Interviewer: The target is small ribosomal subunit protein bS16 from Lactobacillus acidophilus: MSVKIRMHRAGAKRKPFYRIVVADSRMPRDGRFIEQVGYYNPVSQPKELKLDEDKIFEWLQKGAQPSDTVRSLLSGAGLMAKLHDAKYNK

The starting binder is a nanobody, numbered sequentially: QWQLVESGGGLVQAGGSLRLSCTASGFTFSSYNIGWYRQTAGNEREWVAFILEDGIPSYADSVKGRFTISRDNAKNTVYLQMNSLKPEDTAVYYCAAFRASEPRISHWGQGTPVTVSS

The two are predicted to dock like this:
């Protein structure tokens, strides 16, 4: 079983809203998940994104695998560099 | 040859506005995430805002509601509109290009200084 951090689409048909979730990779992308760790509202003005970096970092240290979109978000915020340093430094 | 060139920095009074531009050449701009980072003397570069290749923006808490990032792929340019500027926004602002595959950002511009006087 692998655990992923990925976008989970919610909201209405014409009003998309995304949860950023930790989920079992065997579950449907928009199905049940273990924990919400952020959200993205693409239709608000301004568009709103929030990440719970502490929770995400803990899950990454446990081996959770972010999707490409989530990985890009984390790289831009410096969290992937922080993770790499924590993994390979004492 | 890959280049990122920032412009639009300068001196502005607190409460004022500036618009920074980051223009790219020598690579396919639309396939990259682009971000703005800032640095004061003696400190590490601090994330300010970035916009993913698909248009998802992200902002540091210290600038939410005041700064807006946008991209114009036809002009290979990313803009940072900075409103309601504060003295603590004083820094050198750097543009960067990155992809999901790298843990550390390696493509940086030269920087454009911004000074906000009180």
């Amino acid at each position: 079983m692998s655990v992923k951090i990925r976008m989970h689409r919610a909201g209405a048909k014409r009003k998309p809203f995304y949860r950023i979730v930790v989920a079992d990779s065997r579950m449907p992308r928009d199905g049940r998940f273990i924990e919400q760790v952020g959200y993205y509202n693409p239709v608000s003005q301004p568009k709103e994104l929030k990440l719970d970096e502490d929770k995400i970092f803990e899950w990454l240290q446990k081996g959770a695998q972010p999707s490409d979109t989530v990985r890009s978000l984390l790289s831009g915020a410096g969290l992937m560099a922080k993770l790499h340093d924590a993994k390979y430094n004492k | 040859q890959w280049q990122l060139v920032e412009s639009g920095g300068g001196l502005v009074q607190a409460g004022g506005s500036l618009r920074l531009s980051c223009t790219a050449s020598g690579f396919t701009f639309s396939s990259y995430n682009i971000g703005w980072y800032r640095q004061t003397a003696g400190n590490e570069r601090e994330w300010v805002a970035f916009i993913l290749e698909d248009g998802i923006p992200s902002y540091a808490d210290s600038v939410k509601g005041r700064f807006t990032i946008s991209r114009d792929n036809a002009k290979n340019t990313v803009y940072l509109q900075m409103n309601s500027l504060k003295p603590e926004d004083t820094a050198v602002y750097y543009c960067a290009a990155f992809r999901a595959s790298e843990p550390r950002i390696s493509h940086w511009g030269q920087g454009t200084p911004v000074t906000v006087s009180s």

Designer: All structures and outcomes here are computed predictions, not measurements.

Interviewer: The binder's L52, in CDR2, rests against the target's helical S72 and L73. What is your verdict on L52F?

Designer: Unfavourable; predicted binding drops sharply. No reliable pose emerges, so I can only suggest that the ring is too bulky here.

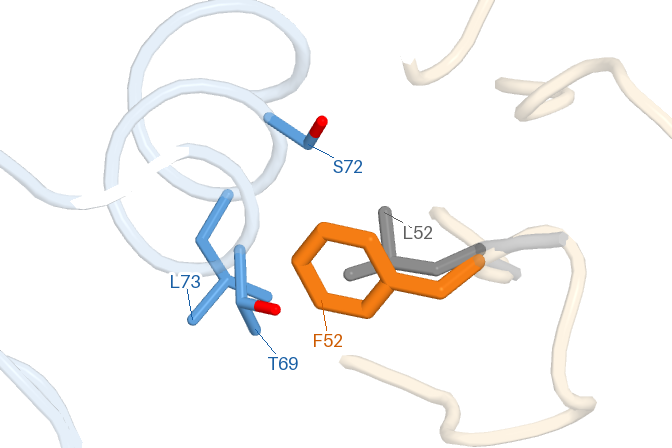
L52F laid onto the earlier pose, with the old side chain gray, the new one orange, and target T69, S72 and L73 blue. These views use one predicted model apiece and draw its polar contacts as dashes; the description keeps to bonds found in a majority of the models.

Interviewer: A100, in CDR3, touches the target's D68, R71 and S72. Is A100Q a gain, a loss or neutral?

Designer: A large predicted loss, again without a trustworthy pose. Glutamine may not fit where a methyl group meets the helix.

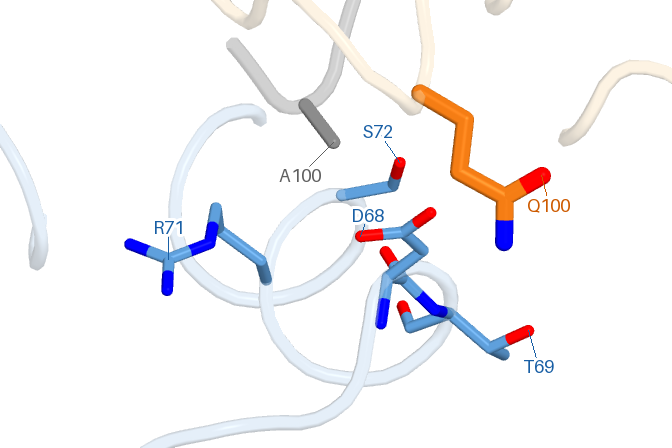
A100Q laid onto the earlier pose, beside target D68, T69, R71 and S72.

Interviewer: S58, in CDR2, grazes the target's L49. Does S58A bind more tightly?

Designer: Yes, much more tightly in the prediction, and it becomes the working design. Alanine also just grazes L49, so contacts don't explain it. Removing a hydroxyl beside a hydrophobic residue may help.

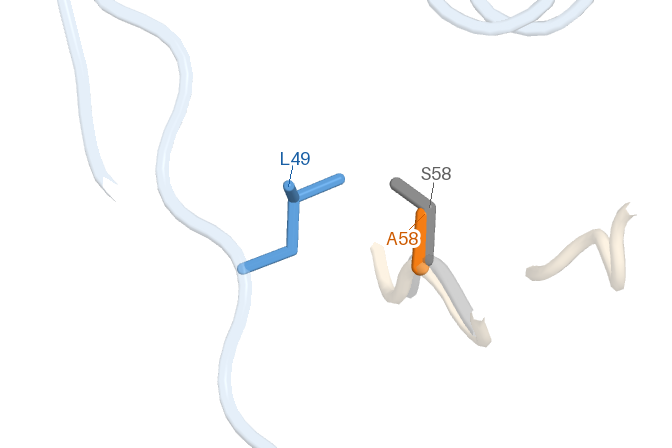
S58A beside target L49.

Interviewer: R104, in CDR3, forms a salt bridge with the target's D85. How would affinity compare with R104F?

Designer: Lower, as modelled. Phenylalanine lies against target A81 and H84, but the bridge goes, as does the backbone hydrogen bond from binder P103 to A81. The packing probably cannot repay those losses.

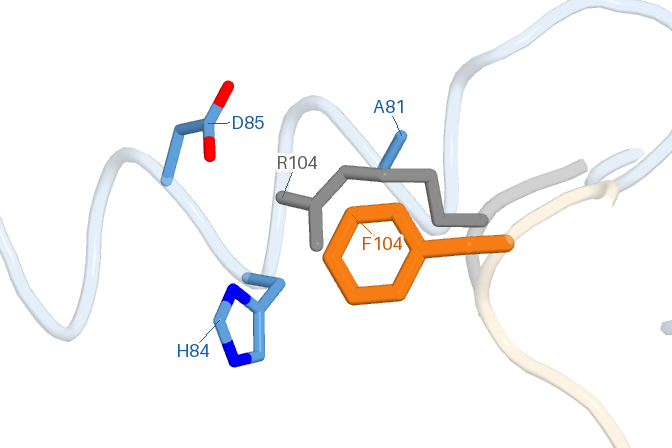
R104F with target A81, H84 and D85.

Interviewer: In CDR2, F50 covers the target's L73, G76 and A77, and P57 meets its K47. In CDR3, R99 skims target S75. What happens with F50Y/P57W/R99I?

Designer: Predicted affinity falls steeply. Tyrosine touches target L49, L73 and G76 and hydrogen-bonds to L73's backbone, tryptophan keeps K47, and isoleucine makes no lasting contact. Despite new contacts elsewhere, binder positions 47 and 50 both lose target A77. That may matter, but no single substitution can be blamed.

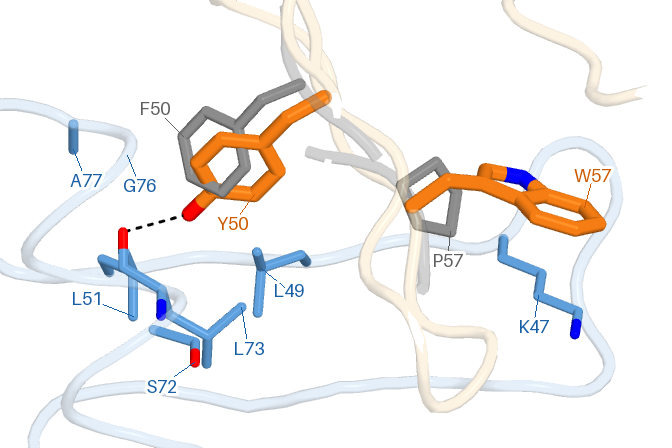
F50Y and P57W with target K47, L49, L73, G76 and A77.

Interviewer: The working design's A100 touches target R71 and S72. Would A100W be a step backward?

Designer: Yes, predicted binding worsens. Tryptophan lies on target T69, S72 and L73, the pose shifts, and binder N33 loses its hydrogen bond to S72. Both replacements suggest that alanine fits best, though size alone can't explain why glutamine fares worse.

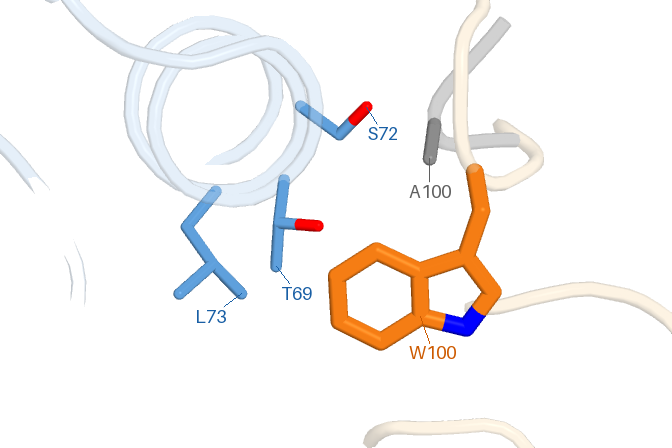
A100W with target T69, S72 and L73, the old binder laid onto the new pose.

Interviewer: I34, in CDR1, has no stable target contact. P57 meets target K47, and CDR3's F98 rests on target S75 and G76. How do you judge I34M/P57I/F98W?

Designer: Favourable; predicted binding goes up, and all three join the working design. Tryptophan keeps G76 and hydrogen-bonds to the backbone of target S72. Isoleucine keeps K47 while its backbone bonds to target Y40, and methionine stays out of steady contact. Binder A58 and Y59 also settle against target L49 and P46, respectively. The added hydrogen bonds plausibly help, but the credit belongs to the set.

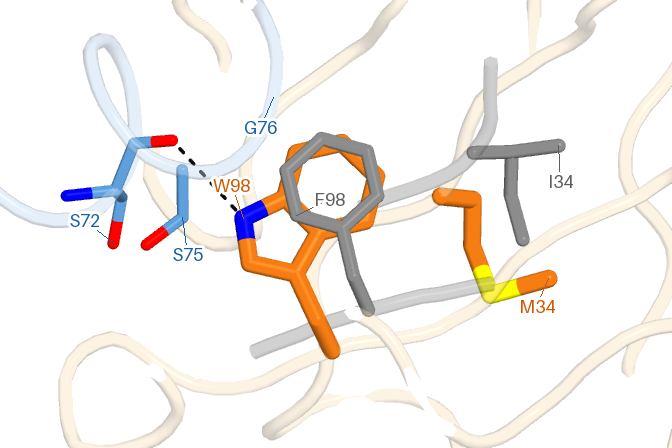
F98W and I34M with target S72, S75 and G76.

Interviewer: With binder A58 now against target L49, how would you label A58F?

Designer: A large predicted loss. The ring reaches target M7, Y40, L49 and L73, but binder L52 loses L73 and binder Y59 loses target P46. It probably crowds its neighbours, so touching more need not mean fitting better.

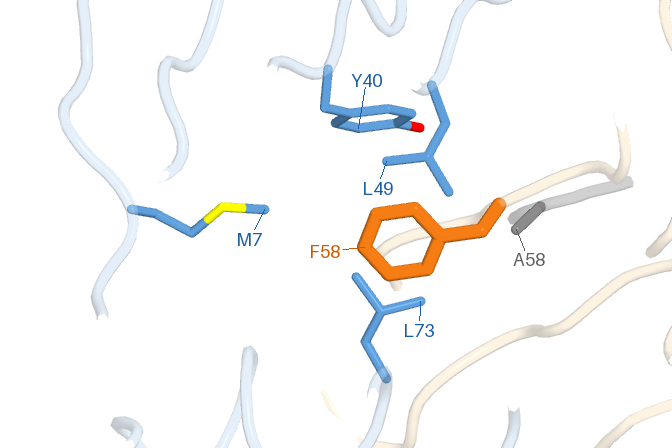
A58F among target M7, Y40, L49 and L73.

Interviewer: Binder F50 touches target L73 and G76, L52 touches target S72 and L73, and R104 meets target A81 and pairs with D85. Does F50I/L52V/R104L tighten binding?

Designer: No, it is predicted to weaken it. Isoleucine keeps only G76, valine keeps both partners, and leucine keeps A81 without the salt bridge. Binder P103's backbone bond moves from A81 to target S75. Thinner packing or the lost charge could be responsible, but this design can't separate them.

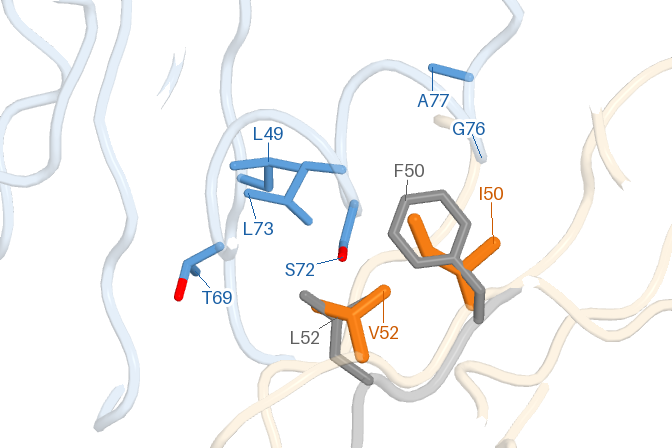
F50I and L52V with target S72, L73, G76 and A77.

Interviewer: I105, in CDR3, brushes the target's S75 and G76. Imagine only I105P changes. How does affinity compare?

Designer: It is predicted to be higher, so the working design takes the proline. It only brushes S75, leaving the gain unexplained by contacts. Proline restricts the backbone and may hold the loop in a useful shape.

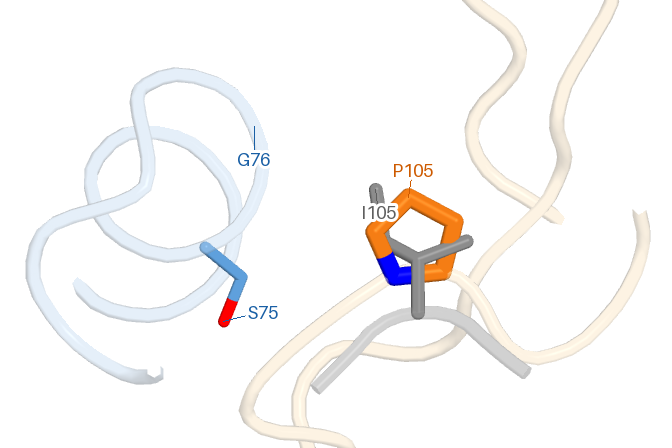
I105P near target S75 and G76.

Interviewer: Binder F50 still lies on target L73 and G76. What does F50T do to affinity?

Designer: Computed affinity falls. Threonine loses L73 and scarcely reaches G76, and binder K64 loses a salt bridge to target E48. A small polar side chain probably covers this hydrophobic patch poorly.

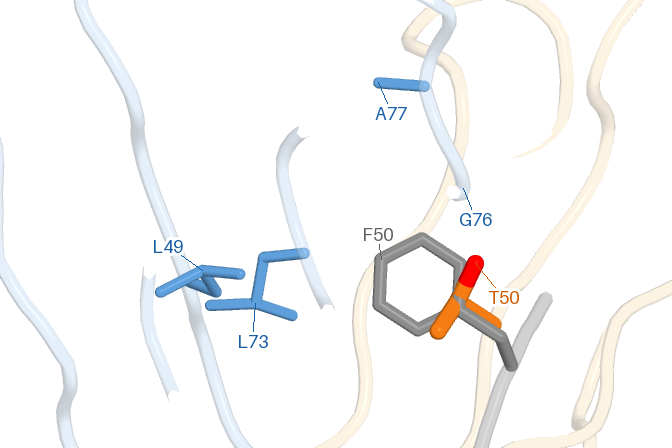
F50T with target L49, L73, G76 and A77.

Interviewer: CDR2's I56 touches target Y40. In CDR3, S101 skims target R71, while P103 rests on target M80 and H84 and bonds to A81's backbone. Is I56M/S101E/P103L a setback?

Designer: Yes, modelled binding worsens. Methionine adds target T69 and L73, and glutamate still only skims R71. Leucine keeps M80 and H84 but loses the backbone bond. That is a possible cause, though none of the three is tested alone.

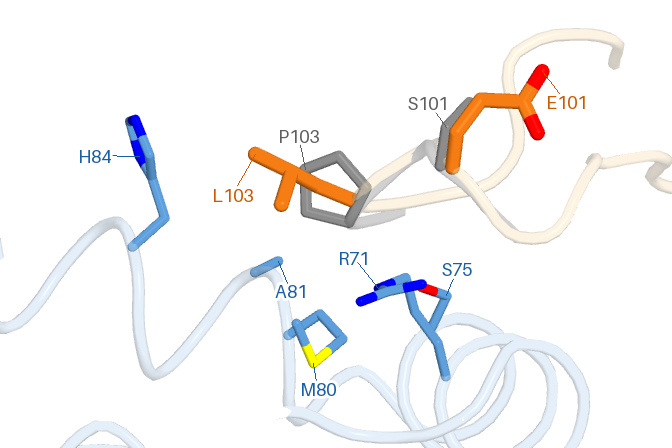
P103L and S101E with target R71, M80, A81 and H84.

Interviewer: E53, in CDR2, has no persistent target contact. Your verdict on E53K?

Designer: Neutral; predicted binding is flat, and glutamate stays. Lysine finds no steady partner either, which may be why reversing the charge matters little.

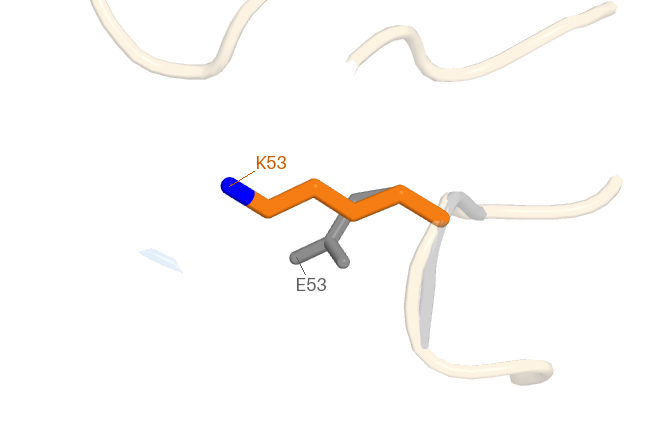
E53K, with no target residue near enough to draw.

Interviewer: The backbone of E102, in CDR3, hydrogen-bonds to target S75. Gain, loss or neutral for E102S?

Designer: Neutral in the prediction, so it isn't kept. Serine makes the same bond, which presumably needs no particular side chain. Binder D61 loses its salt bridge to target K50, but binder K64 also moves clear of that like charge, perhaps compensating.

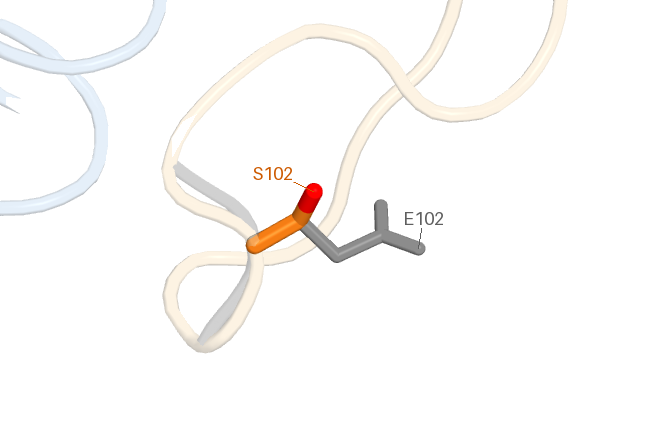
E102S, with no target residue near enough to draw.

Interviewer: Binder P103 has target M80 and H84, plus the backbone bond to A81. Does P103N bind more tightly?

Designer: No, about as tightly by prediction, and proline stays. Asparagine loses H84 but retains M80 and the bond. Set beside the leucine design, that suggests the bond matters more than the H84 contact.

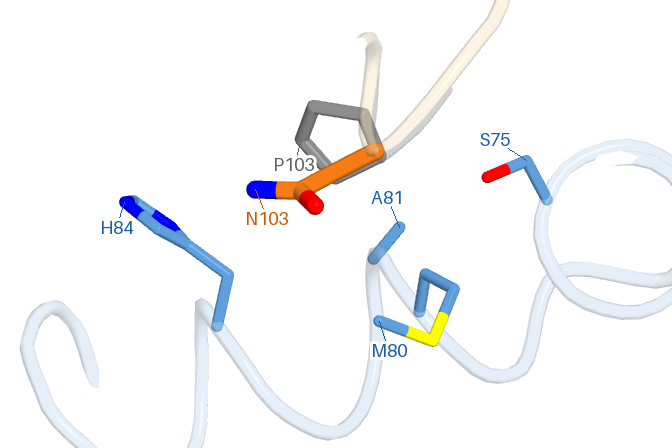
P103N with target S75, M80, A81 and H84.

Interviewer: N33, in CDR1, hydrogen-bonds to target S72. How would a version with N33P compare?

Designer: Its expected affinity is far lower. Proline hardly reaches S72 and cannot donate a hydrogen bond. It may also distort the loop.

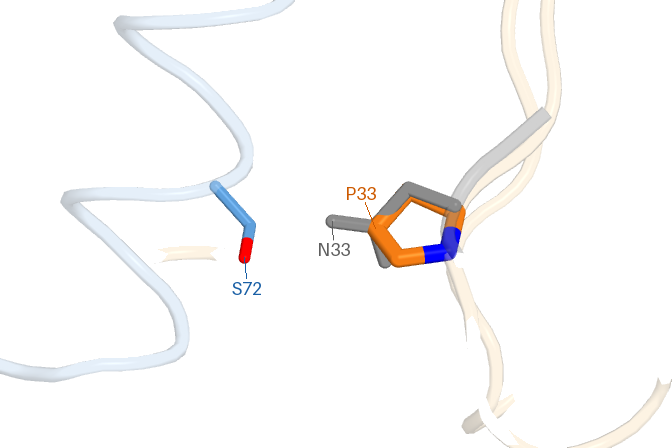
N33P beside target S72.

Interviewer: Which design is best overall?

Designer: The one carrying I34M/P57I/S58A/F98W/I105P, predicted to bind far better than the start, with a confidently modelled interface: QWQLVESGGGLVQAGGSLRLSCTASGFTFSSYNMGWYRQTAGNEREWVAFILEDGIIAYADSVKGRFTISRDNAKNTVYLQMNSLKPEDTAVYYCAAWRASEPRPSHWGQGTPVTVSS

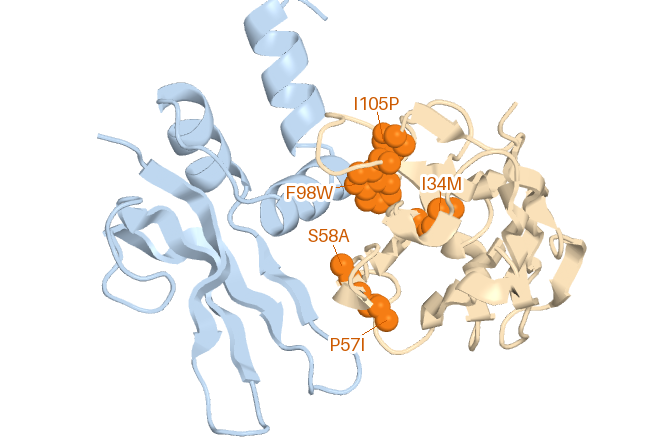
The final complex, with the target pale blue, the binder pale orange, and side chains changed from the start as orange spheres.

Interviewer: What does this target want from a binder?

Designer: The predictions favour close coverage of its helical surface from S72 to A77. On the binder, that means phenylalanine at 50, a medium aliphatic residue at 52, and hydrogen bonds to S72 from N33 and W98, although the tryptophan's benefit is seen only within a set. Framework Y37 and W47 complete the cover, while I56 and I57 meet the target's Y40.

They also favour alanine at binder positions 58 and 100, proline at 105, arginine at 104 facing target D85, and a residue at 103 that preserves the backbone bond to target A81. Binder positions 53 and 102 tolerate the changes tried. The predictions argue against extra bulk at 52, 58 or 100, a smaller residue at 50, a hydrophobic replacement at 104, and proline at 33.